# Antibody Fv designs against a bacterial DUF1659 domain

A glutamate projects from a helix of the target, a bacterial DUF1659 domain-containing protein, beside a strip of leucine, alanine and valine side chains. Neighbouring strands and loops complete the site. All structures and effects on binding described here came from computational prediction, not laboratory testing.

Target sequence: MAVVEKDKNTQILYKVQTGTSAGDNSPTYSTRTLSNISPDITTADALELGQAVGSLQKFPLGSVYLRNTVEVVAGE

Starting Fv: VH: EVQLVESGGGLVQPGGSLRLSCATSGFTYSLLFMSWVRQPPGKALEWLGFILQTPRISTTEYSASVKGRFSISRDNSQSILYLQMNTLRAEDSATYYCARAQPRQPALGYWGQGTSVTVSS VL: DIVMTQSPSSLAVSAGEKVTMSCKSSQSFLYDDGIDDYLAWYQQKPGQSPKLLIYWDDERASGVPDRFTGSGSGTDFTLTINGVQAEDLAVYYCKQEFGSHTFGGGTKLELK

Computed backbone of the complex, before any changes:
Amino acid sequence: MAVVEKDKNTQILYKVQTGTSAGDNSPTYSTRTLSNISPDITTADALELGQAVGSLQKFPLGSVYLRNTVEVVAGE
Amino acid sequence: EVQLVESGGGLVQPGGSLRLSCATSGFTYSLLFMSWVRQPPGKALEWLGFILQTPRISTTEYSASVKGRFSISRDNSQSILYLQMNTLRAEDSATYYCARAQPRQPALGYWGQGTSVTVSS
Amino acid sequence: DIVMTQSPSSLAVSAGEKVTMSCKSSQSFLYDDGIDDYLAWYQQKPGQSPKLLIYWDDERASGVPDRFTGSGSGTDFTLTINGVQAEDLAVYYCKQEFGSHTFGGGTKLELK
């Protein structure tokens, strides 16, 4: 019985700096999500889109992530 | 300067399809964040969906009321935004606006004049 | 879907008076940072397309007179017009800007 992936869901996560730590003044981030991303997106295009969405809000942009989620099921 | 002009509205039967156009001009930046918004006669504004487009990629989101029936696309060579409306119902009768976000923030700073859609037998 | 509730649905005031209208969202927070989506206010005069007044909760759009003030955060937001003028006759809509995109039902402003 082979194991297969199905129903791949792709998201872009982007961090935005919403505060600083009281203890050492290091930045603290919140994670925001852009959903319904093509599963064929390249990492270069994902970064470009994350930076574009990050520029549409007032908090400084942190890291951009590409998250893929798949259901793993028994193949037939 | 930025201009948005909707067209393609009209009378259509229930179950029918209609494609609206939004001609855009005067924008100079690579990020496009545009929405379709409708307003039934005498009623509130209703957001339908957006397209967010960079030079290399685009993504769309839709309101639950139209997801699966409406789709947003763009013709890059002609600066035209489309709203394809399928499986139309009487409650889809409204004035349809296209709107564009201001640079560097998502609020809809630019609006077209609207085009009227009537879904009636 | 998030519901945006505006109140009152309509109001009438004399020119020069202060007007306050409310916008409430049905959910407390949309993001893990404890902040709802940023709010915008739109003005729609009779027979016209909507016009952006306020974005990011309290920032006036270009050309908007300083008598218009946005305030509030979280789920509770307020638009204030300090010294209403005849050209302010319109329906005012709130909208969350990015996370939900939901418009409120509107507040109609009339002059006595």
């Amino acid at each position: 019985m082979a194991v297969v992936e199905k129903d791949k869901n792709t998201q872009i996560l982007y961090k935005v700096q919403t505060g600083t730590s009281a203890g050492d003044n290091s930045p603290t981030y919140s994670t925001r999500t852009l959903s319904n991303i093509s599963p064929d997106i390249t990492t270069a295009d994902a970064l470009e889109l994350g930076q574009a969405v990050g520029s549409l809000q007032k908090f400084p942009l942190g890291s951009v992530y590409l998250r893929n989620t798949v259901e793993v099921v028994a193949g037939e | 300067e930025v201009q948005l002009v909707e067209s393609g509205g009209g009378l259509v039967q229930p179950g029918g399809s209609l494609r609206l156009s939004c001609a855009t001009s005067g924008f100079t930046y690579s990020l496009l964040f545009m929405s379709w918004v409708r307003q039934p006669p005498g009623k509130a504004l209703e957001w339908l969906g957006f397209i967010l487009q960079t030079p290399r990629i685009s993504t769309t989101e839709y309101s639950a009321s139209v997801k699966g029936r409406f789709s947003i696309s763009r013709d890059n060579s002609q600066s035209i935004l489309y709203l394809q409306m399928n499986t139309l119902r009487a409650e889809d009768s409204a004035t349809y606006y296209c709107a564009r976000a201001q640079p560097r923030q998502p609020a809809l700073g630019y609006w077209g004049q609207g085009t009227s859609v009537t879904v009636s037998s | 879907d998030i519901v945006m509730t505006q109140s009152p649905s309509s109001l009438a005031v004399s020119a020069g008076e202060k007007v306050t209208m409310s916008c409430k969202s049905s959910q407390s927070f949309l993001y893990d940072d404890g902040i709802d989506d940023y709010l915008a206010w739109y003005q729609q005069k009779p027979g016209q397309s909507p016009k952006l007044l306020i974005y990011w909760d309290d920032e006036r759009a270009s050309g908007v007179p300083d008598r218009f003030t946005g305030s509030g955060s979280g789920t509770d937001f307020t638009l204030t017009i300090n010294g209403v003028q005849a050209e302010d006759l319109a329906v005012y809509y709130c909208k969350q800007e990015f996370g939900s995109h939901t418009f409120g039902g509107g507040t109609k402003l009339e002059l006595k």

Binder residues are marked HC (heavy chain) or LC (light chain), and unmarked residues belong to the target. Numbering is sequential along each chain, not by an antibody scheme.

Initially, HC CDR-H2 lay against Asp45, Glu48 and Leu49, CDR-H1 covered Ala52 and Leu56, and the LC reached Arg32, Lys58 and Phe59. Each design was built on, and compared with, the current lead.

## 1. HC Ile57 and Pro106

After HC isoleucine 57 to valine and HC proline 106 to methionine, predicted affinity was much higher. In CDR-H2, HC Val57 kept Asp45 and Leu49 and exchanged Ile41 for Glu48. In CDR-H3, where proline had only grazed Leu56, HC Met106 rested against it and formed a backbone-to-backbone hydrogen bond. Methionine offers a flexible nonpolar side chain and the amide hydrogen that proline lacks, which may have helped, although neither change was tested alone. Both were carried forward.

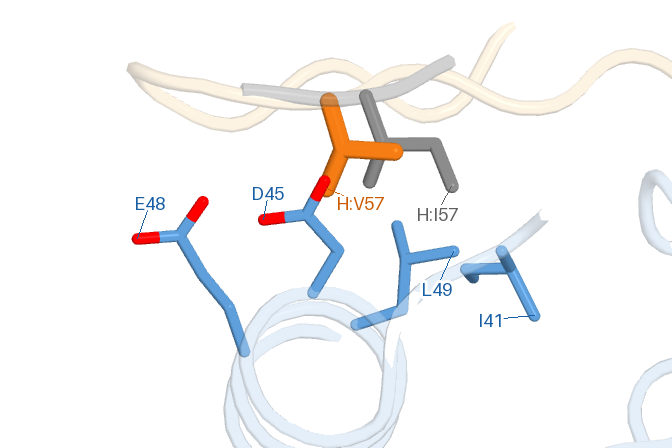
HC isoleucine 57 to valine near Ile41, Asp45, Glu48 and Leu49, with the old side chain gray, the new one orange and target residues blue. Only one of the repeated predictions is pictured each time, with dashes for its possible hydrogen bonds; a bond that most other predictions lack is treated as absent in the text.

## 2. HC Leu31 and LC Ile35

Following HC leucine 31 to isoleucine and LC isoleucine 35 to arginine, the modelled complex was more stable. HC Ile31 kept Ala52 but left Leu56. In CDR-L1, isoleucine had leaned on Thr18, whereas LC Arg35 hydrogen-bonded to its backbone and lay against Phe59, plausibly because arginine combines a polar tip with a long stem. This design became the current lead.

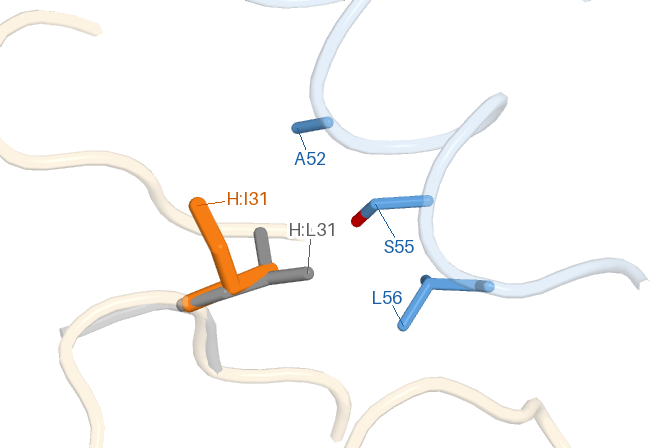
HC leucine 31 to isoleucine beside Ala52, Ser55 and Leu56.

## 3. HC Ser58 and Arg104

The variant with HC serine 58 to threonine and HC arginine 104 to asparagine showed poorer predicted binding. HC Thr58 lost serine's marginal contact with Leu49, and HC Asn104, like arginine, only skirted Ser55, Leu56 and Gln57. HC Val57 slipped off Glu48, but these small differences did not clearly explain the result.

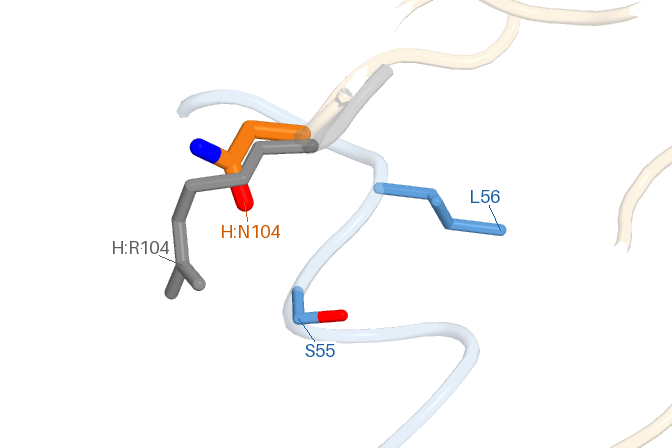
HC arginine 104 to asparagine near Ser55 and Leu56.

## 4. HC Thr54 and LC Arg35

The binder with HC threonine 54 to valine and LC arginine 35 to phenylalanine was a weaker predicted hit than the current lead. Lacking a hydroxyl, HC Val54 touched Glu48 and Leu49 but lost threonine's hydrogen bond to Glu48. HC Arg56 also lost its backbone hydrogen bond there. LC Phe35 rested on Thr18, without arginine's hydrogen bond or Phe59 contact. New bonds from HC Thr59 and Thr60 to Ser35 and Asn36 apparently did not compensate.

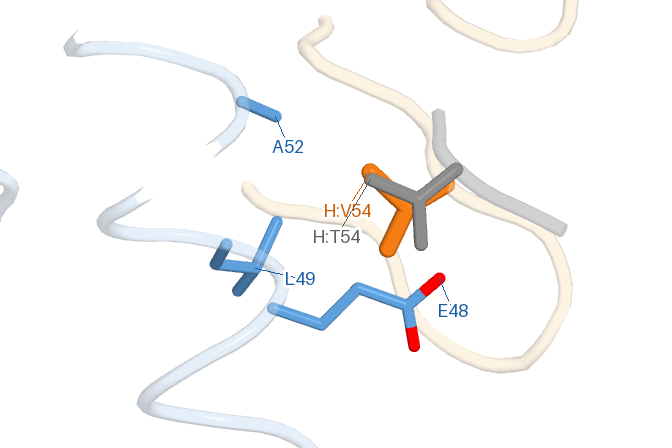
HC threonine 54 to valine beside Glu48, Leu49 and Ala52.

## 5. HC Ile31 and LC Tyr38

Changing HC isoleucine 31 to valine and LC tyrosine 38 to methionine was likely a wash for predicted binding. HC Val31 reached Leu56 as well as Ala52, and LC Met38 preserved tyrosine's contact with Gln57. LC Asp32 lost a hydrogen bond to Ser30. With packing largely conserved, the current lead stood.

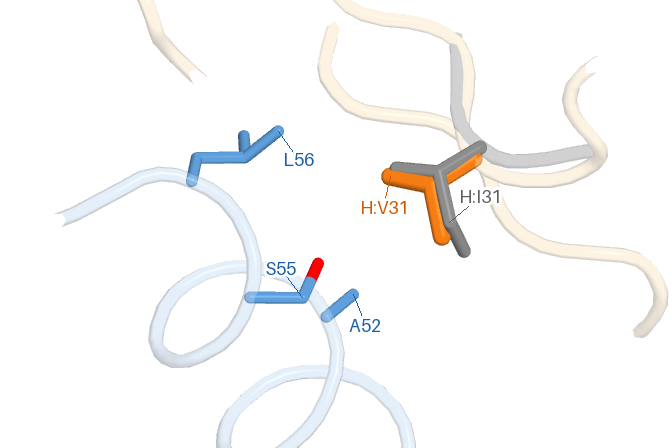
HC isoleucine 31 to valine beside Ala52, Ser55 and Leu56.

## 6. HC Arg56 and LC Tyr31

The next design combined HC arginine 56 to tyrosine with LC tyrosine 31 to leucine, which severely hurt predicted binding. No reliable arrangement of the complex emerged. HC Arg56 had formed salt bridges with Asp45 and Glu48 and hydrogen-bonded to the Ala44 backbone, while LC Tyr31 had lain against Arg32. Removing a positive charge from this acidic patch was a plausible cause, though the LC change may have contributed.

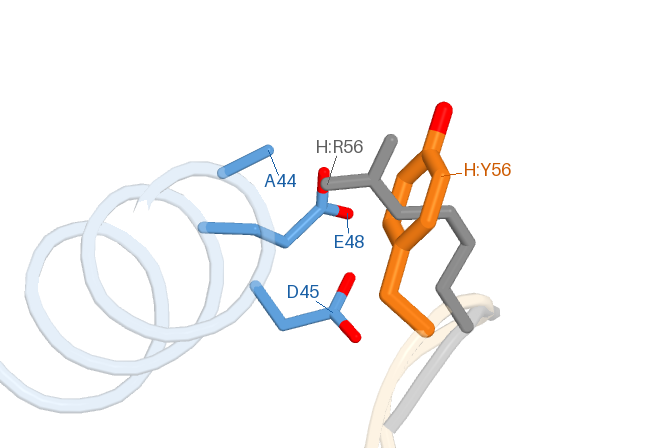
HC arginine 56 to tyrosine near Ala44, Asp45 and Glu48.

## 7. HC Leu52 and Thr54

After HC leucine 52 to tyrosine and HC threonine 54 to proline, predicted affinity was much lower, and the binder could not be placed with confidence. HC Leu52 had sat on Leu49 and Val53, where tyrosine may have been too bulky. Proline could not supply threonine's hydrogen bond to Glu48 and may have distorted CDR-H2.

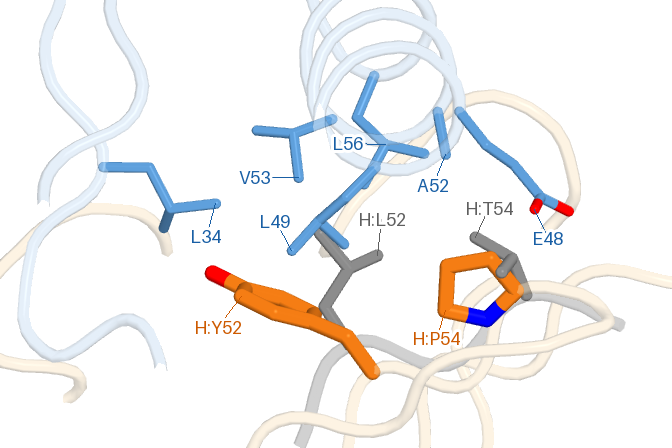
HC leucine 52 to tyrosine and HC threonine 54 to proline near Glu48, Leu49, Val53 and Leu56.

## 8. HC Ile31 and LC Phe98

Following HC isoleucine 31 to leucine and LC phenylalanine 98 to leucine, the modelled complex was less stable. The restored HC Leu31 regained Leu56 alongside Ala52. In CDR-L3, phenylalanine had contacted Leu34 and Val53, whereas LC Leu98 met Arg32 instead. The contacts did not establish which change was responsible.

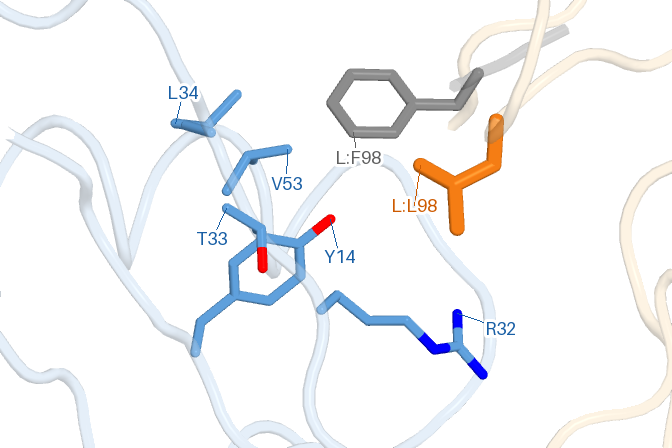
LC phenylalanine 98 to leucine near Arg32, Leu34 and Val53.

## 9. HC Leu52 and Pro55

The variant with HC leucine 52 to glycine and HC proline 55 to glycine showed far poorer predicted binding, with no dependable docked structure. Glycine removed the side chain covering Leu49 and Val53. HC Pro55 had scarcely met Glu48, but replacing it may have loosened the loop.

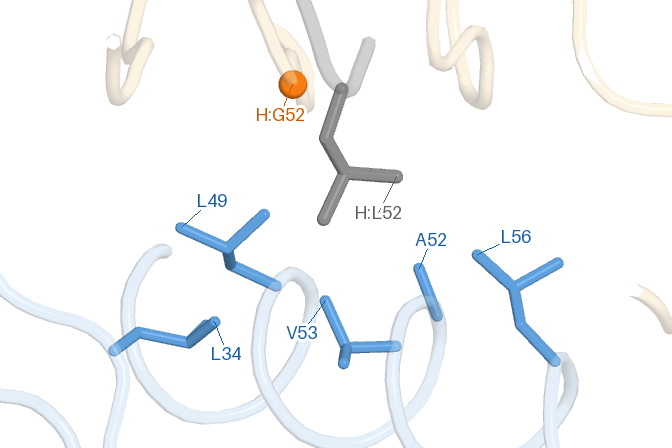
HC leucine 52 to glycine near Leu49, Ala52, Val53 and Leu56.

## 10. LC Asp33 and Phe98

The binder with LC aspartate 33 to asparagine and LC phenylalanine 98 to lysine was a stronger predicted hit than the current lead. Aspartate had contacted Thr18 and hydrogen-bonded to Ser30, whereas LC Asn33 merely brushed Thr18 and Gly19. LC Lys98 gave up Leu34 and Val53 and found no lasting partner.

Any benefit therefore seemed indirect. LC Asp37 gained a salt bridge with Arg32, LC Tyr31 moved from Arg32 to Thr18 and Ser30, and LC Asp32 left Ser30. Both changes were carried forward.

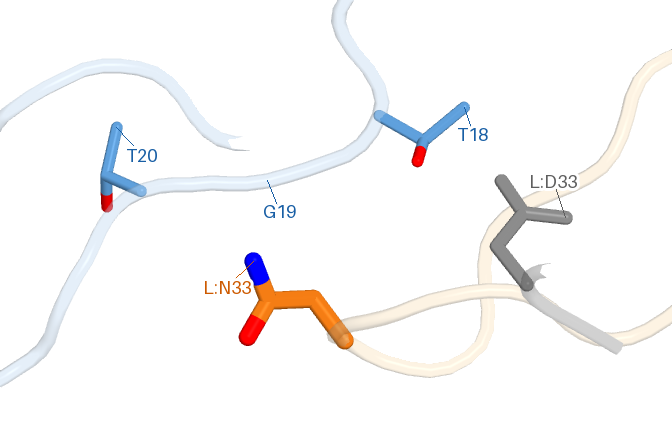
LC aspartate 33 to asparagine near Thr18, Gly19 and Thr20, with the old binder superposed on the new pose.

## 11. HC Val57 and Arg104

Changing HC valine 57 to arginine and HC arginine 104 to threonine was likely a setback for predicted binding. HC Arg57 formed salt bridges with Asp40 and Asp45 and reached Ile41, but lost valine's Glu48 contact. HC Thr104 remained peripheral, and HC Thr59 left Leu49 as HC Thr54 met it. Burying charge near nonpolar residues may have offset the new salt bridges.

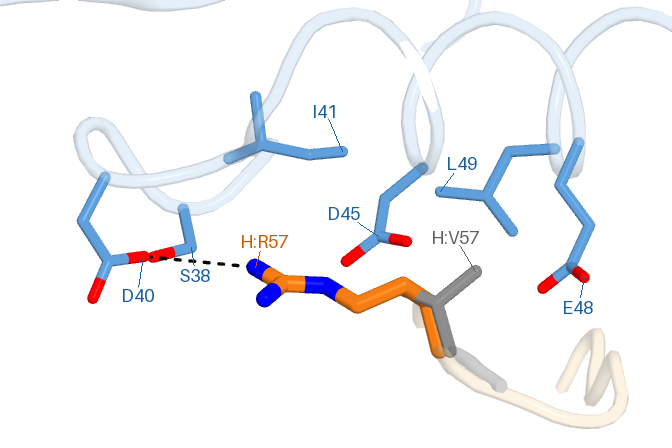
HC valine 57 to arginine near Asp40, Ile41, Asp45 and Leu49.

## 12. HC Ile31 and Ser58

The next design combined HC isoleucine 31 to asparagine with HC serine 58 to asparagine, leaving predicted binding about the same. HC Asn31 drew back to a faint contact with Ala52, which HC Leu52 now covered, perhaps in compensation. HC Asn58, like serine, only grazed Leu49. The current lead was retained.

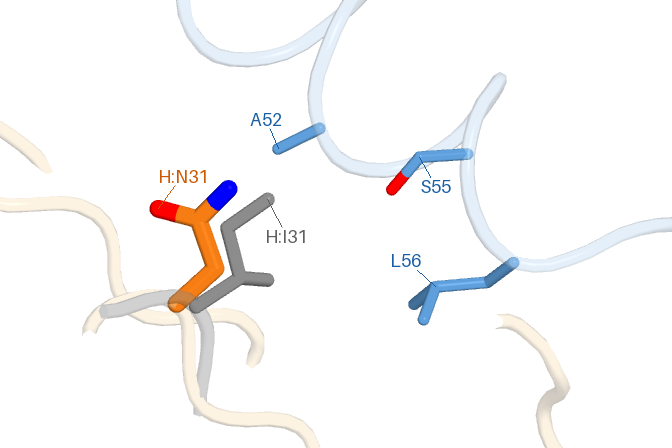
HC isoleucine 31 to asparagine beside Ala52, Ser55 and Leu56.

## 13. HC Pro103 and LC Gly34

After HC proline 103 to glutamate and LC glycine 34 to aspartate, predicted affinity was essentially unchanged. Neither original residue had engaged the target consistently, nor did HC Glu103. LC Asp34 met Ser30 and formed a salt bridge with Arg32, but LC Tyr31 lost Thr18 and Ser30, possibly cancelling the gain. Neither change was kept.

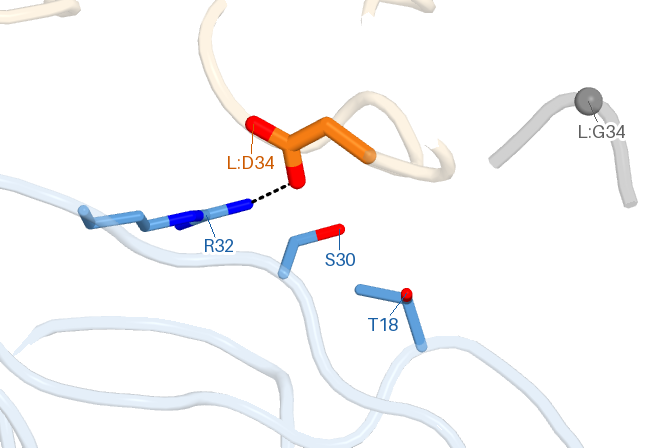
LC glycine 34 to aspartate near Thr18, Ser30 and Arg32, with the old binder superposed on the new pose.

## 14. HC Phe33 and Arg104

Following HC phenylalanine 33 to leucine and HC arginine 104 to glycine, the modelled complex was about equally stable. HC Leu33 still covered Leu56, suggesting that an aromatic ring was unnecessary. HC Gly104 stayed at the margin, and HC Leu52 lost Leu49 without evident cost. The current lead stood.

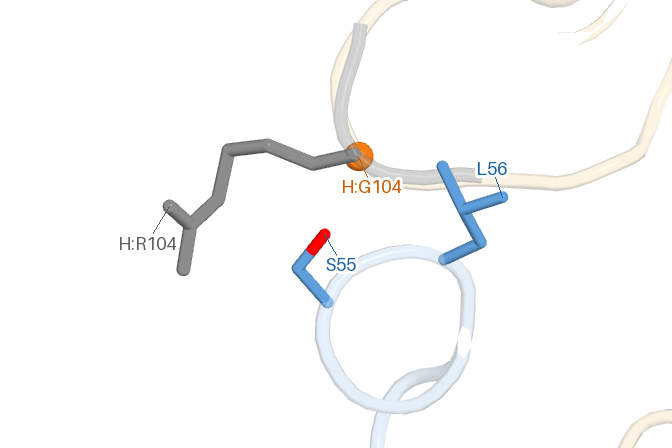
HC arginine 104 to glycine near Ser55 and Leu56.

## 15. HC Leu52 and LC Tyr31

The variant with HC leucine 52 to asparagine and LC tyrosine 31 to phenylalanine showed far poorer predicted binding, and its placement was unresolved. Asparagine put a polar amide where leucine had covered Leu49 and Val53, probably the greater disturbance. Phenylalanine kept the ring of LC Tyr31, which had rested on Thr18 and Ser30, but lacked its hydroxyl.

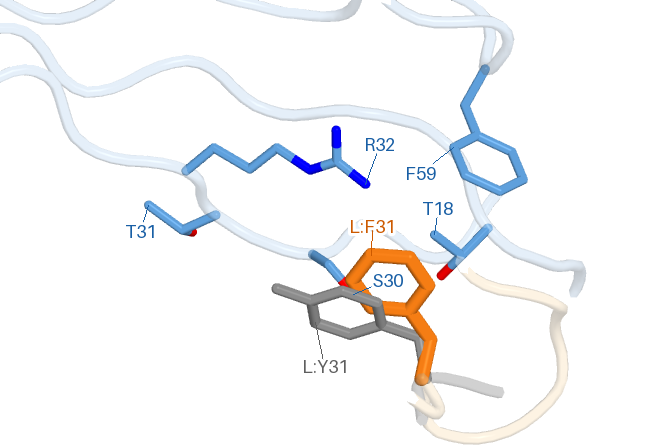
LC tyrosine 31 to phenylalanine near Thr18, Ser30 and Arg32.

## The final design and the target's preferences

Design 10 was the best overall, with a confidently modelled interface and far better predicted binding than the starting Fv. It carried HC Ile31, Val57 and Met106 and LC Asn33, Arg35 and Lys98.

Final Fv: VH: EVQLVESGGGLVQPGGSLRLSCATSGFTYSILFMSWVRQPPGKALEWLGFILQTPRVSTTEYSASVKGRFSISRDNSQSILYLQMNTLRAEDSATYYCARAQPRQMALGYWGQGTSVTVSS VL: DIVMTQSPSSLAVSAGEKVTMSCKSSQSFLYDNGRDDYLAWYQQKPGQSPKLLIYWDDERASGVPDRFTGSGSGTDFTLTINGVQAEDLAVYYCKQEKGSHTFGGGTKLELK

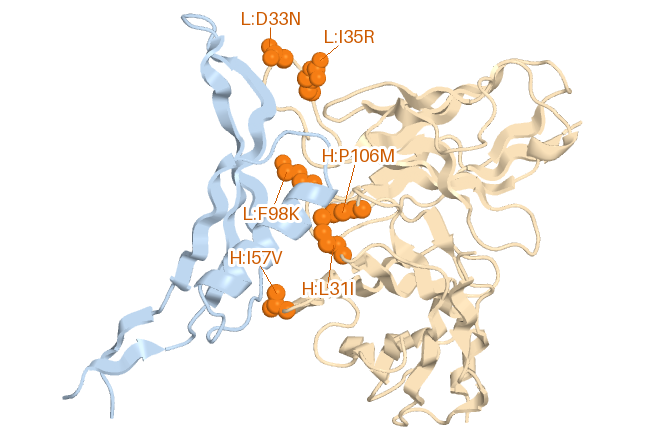
The whole final complex, with the target pale blue, the binder pale orange and side chains differing from the start as orange spheres.

Because changes came in pairs, preferences at single positions remained inferences. At the acidic end of the helix, the predictions favored a positive HC Arg56 against Asp45 and Glu48, a hydroxyl at HC Thr54 for Glu48, and a compact HC Val57. Along the nonpolar strip, they favored HC Leu52 over Leu49 and Val53, with HC Met106 and either phenylalanine or leucine at HC 33 on Leu56. HC 31 tolerated valine or asparagine.

On the LC side, the favored arrangement placed an acidic LC Asp37 at Arg32, LC Tyr31 on Thr18 and Ser30, and the stem of LC Arg35 on Phe59, despite its like charge near Lys58. The predictions argued against bulky, polar or absent side chains at HC 52 and against removing the polar partners of Glu48. Additional salt bridges did not by themselves ensure better predicted binding.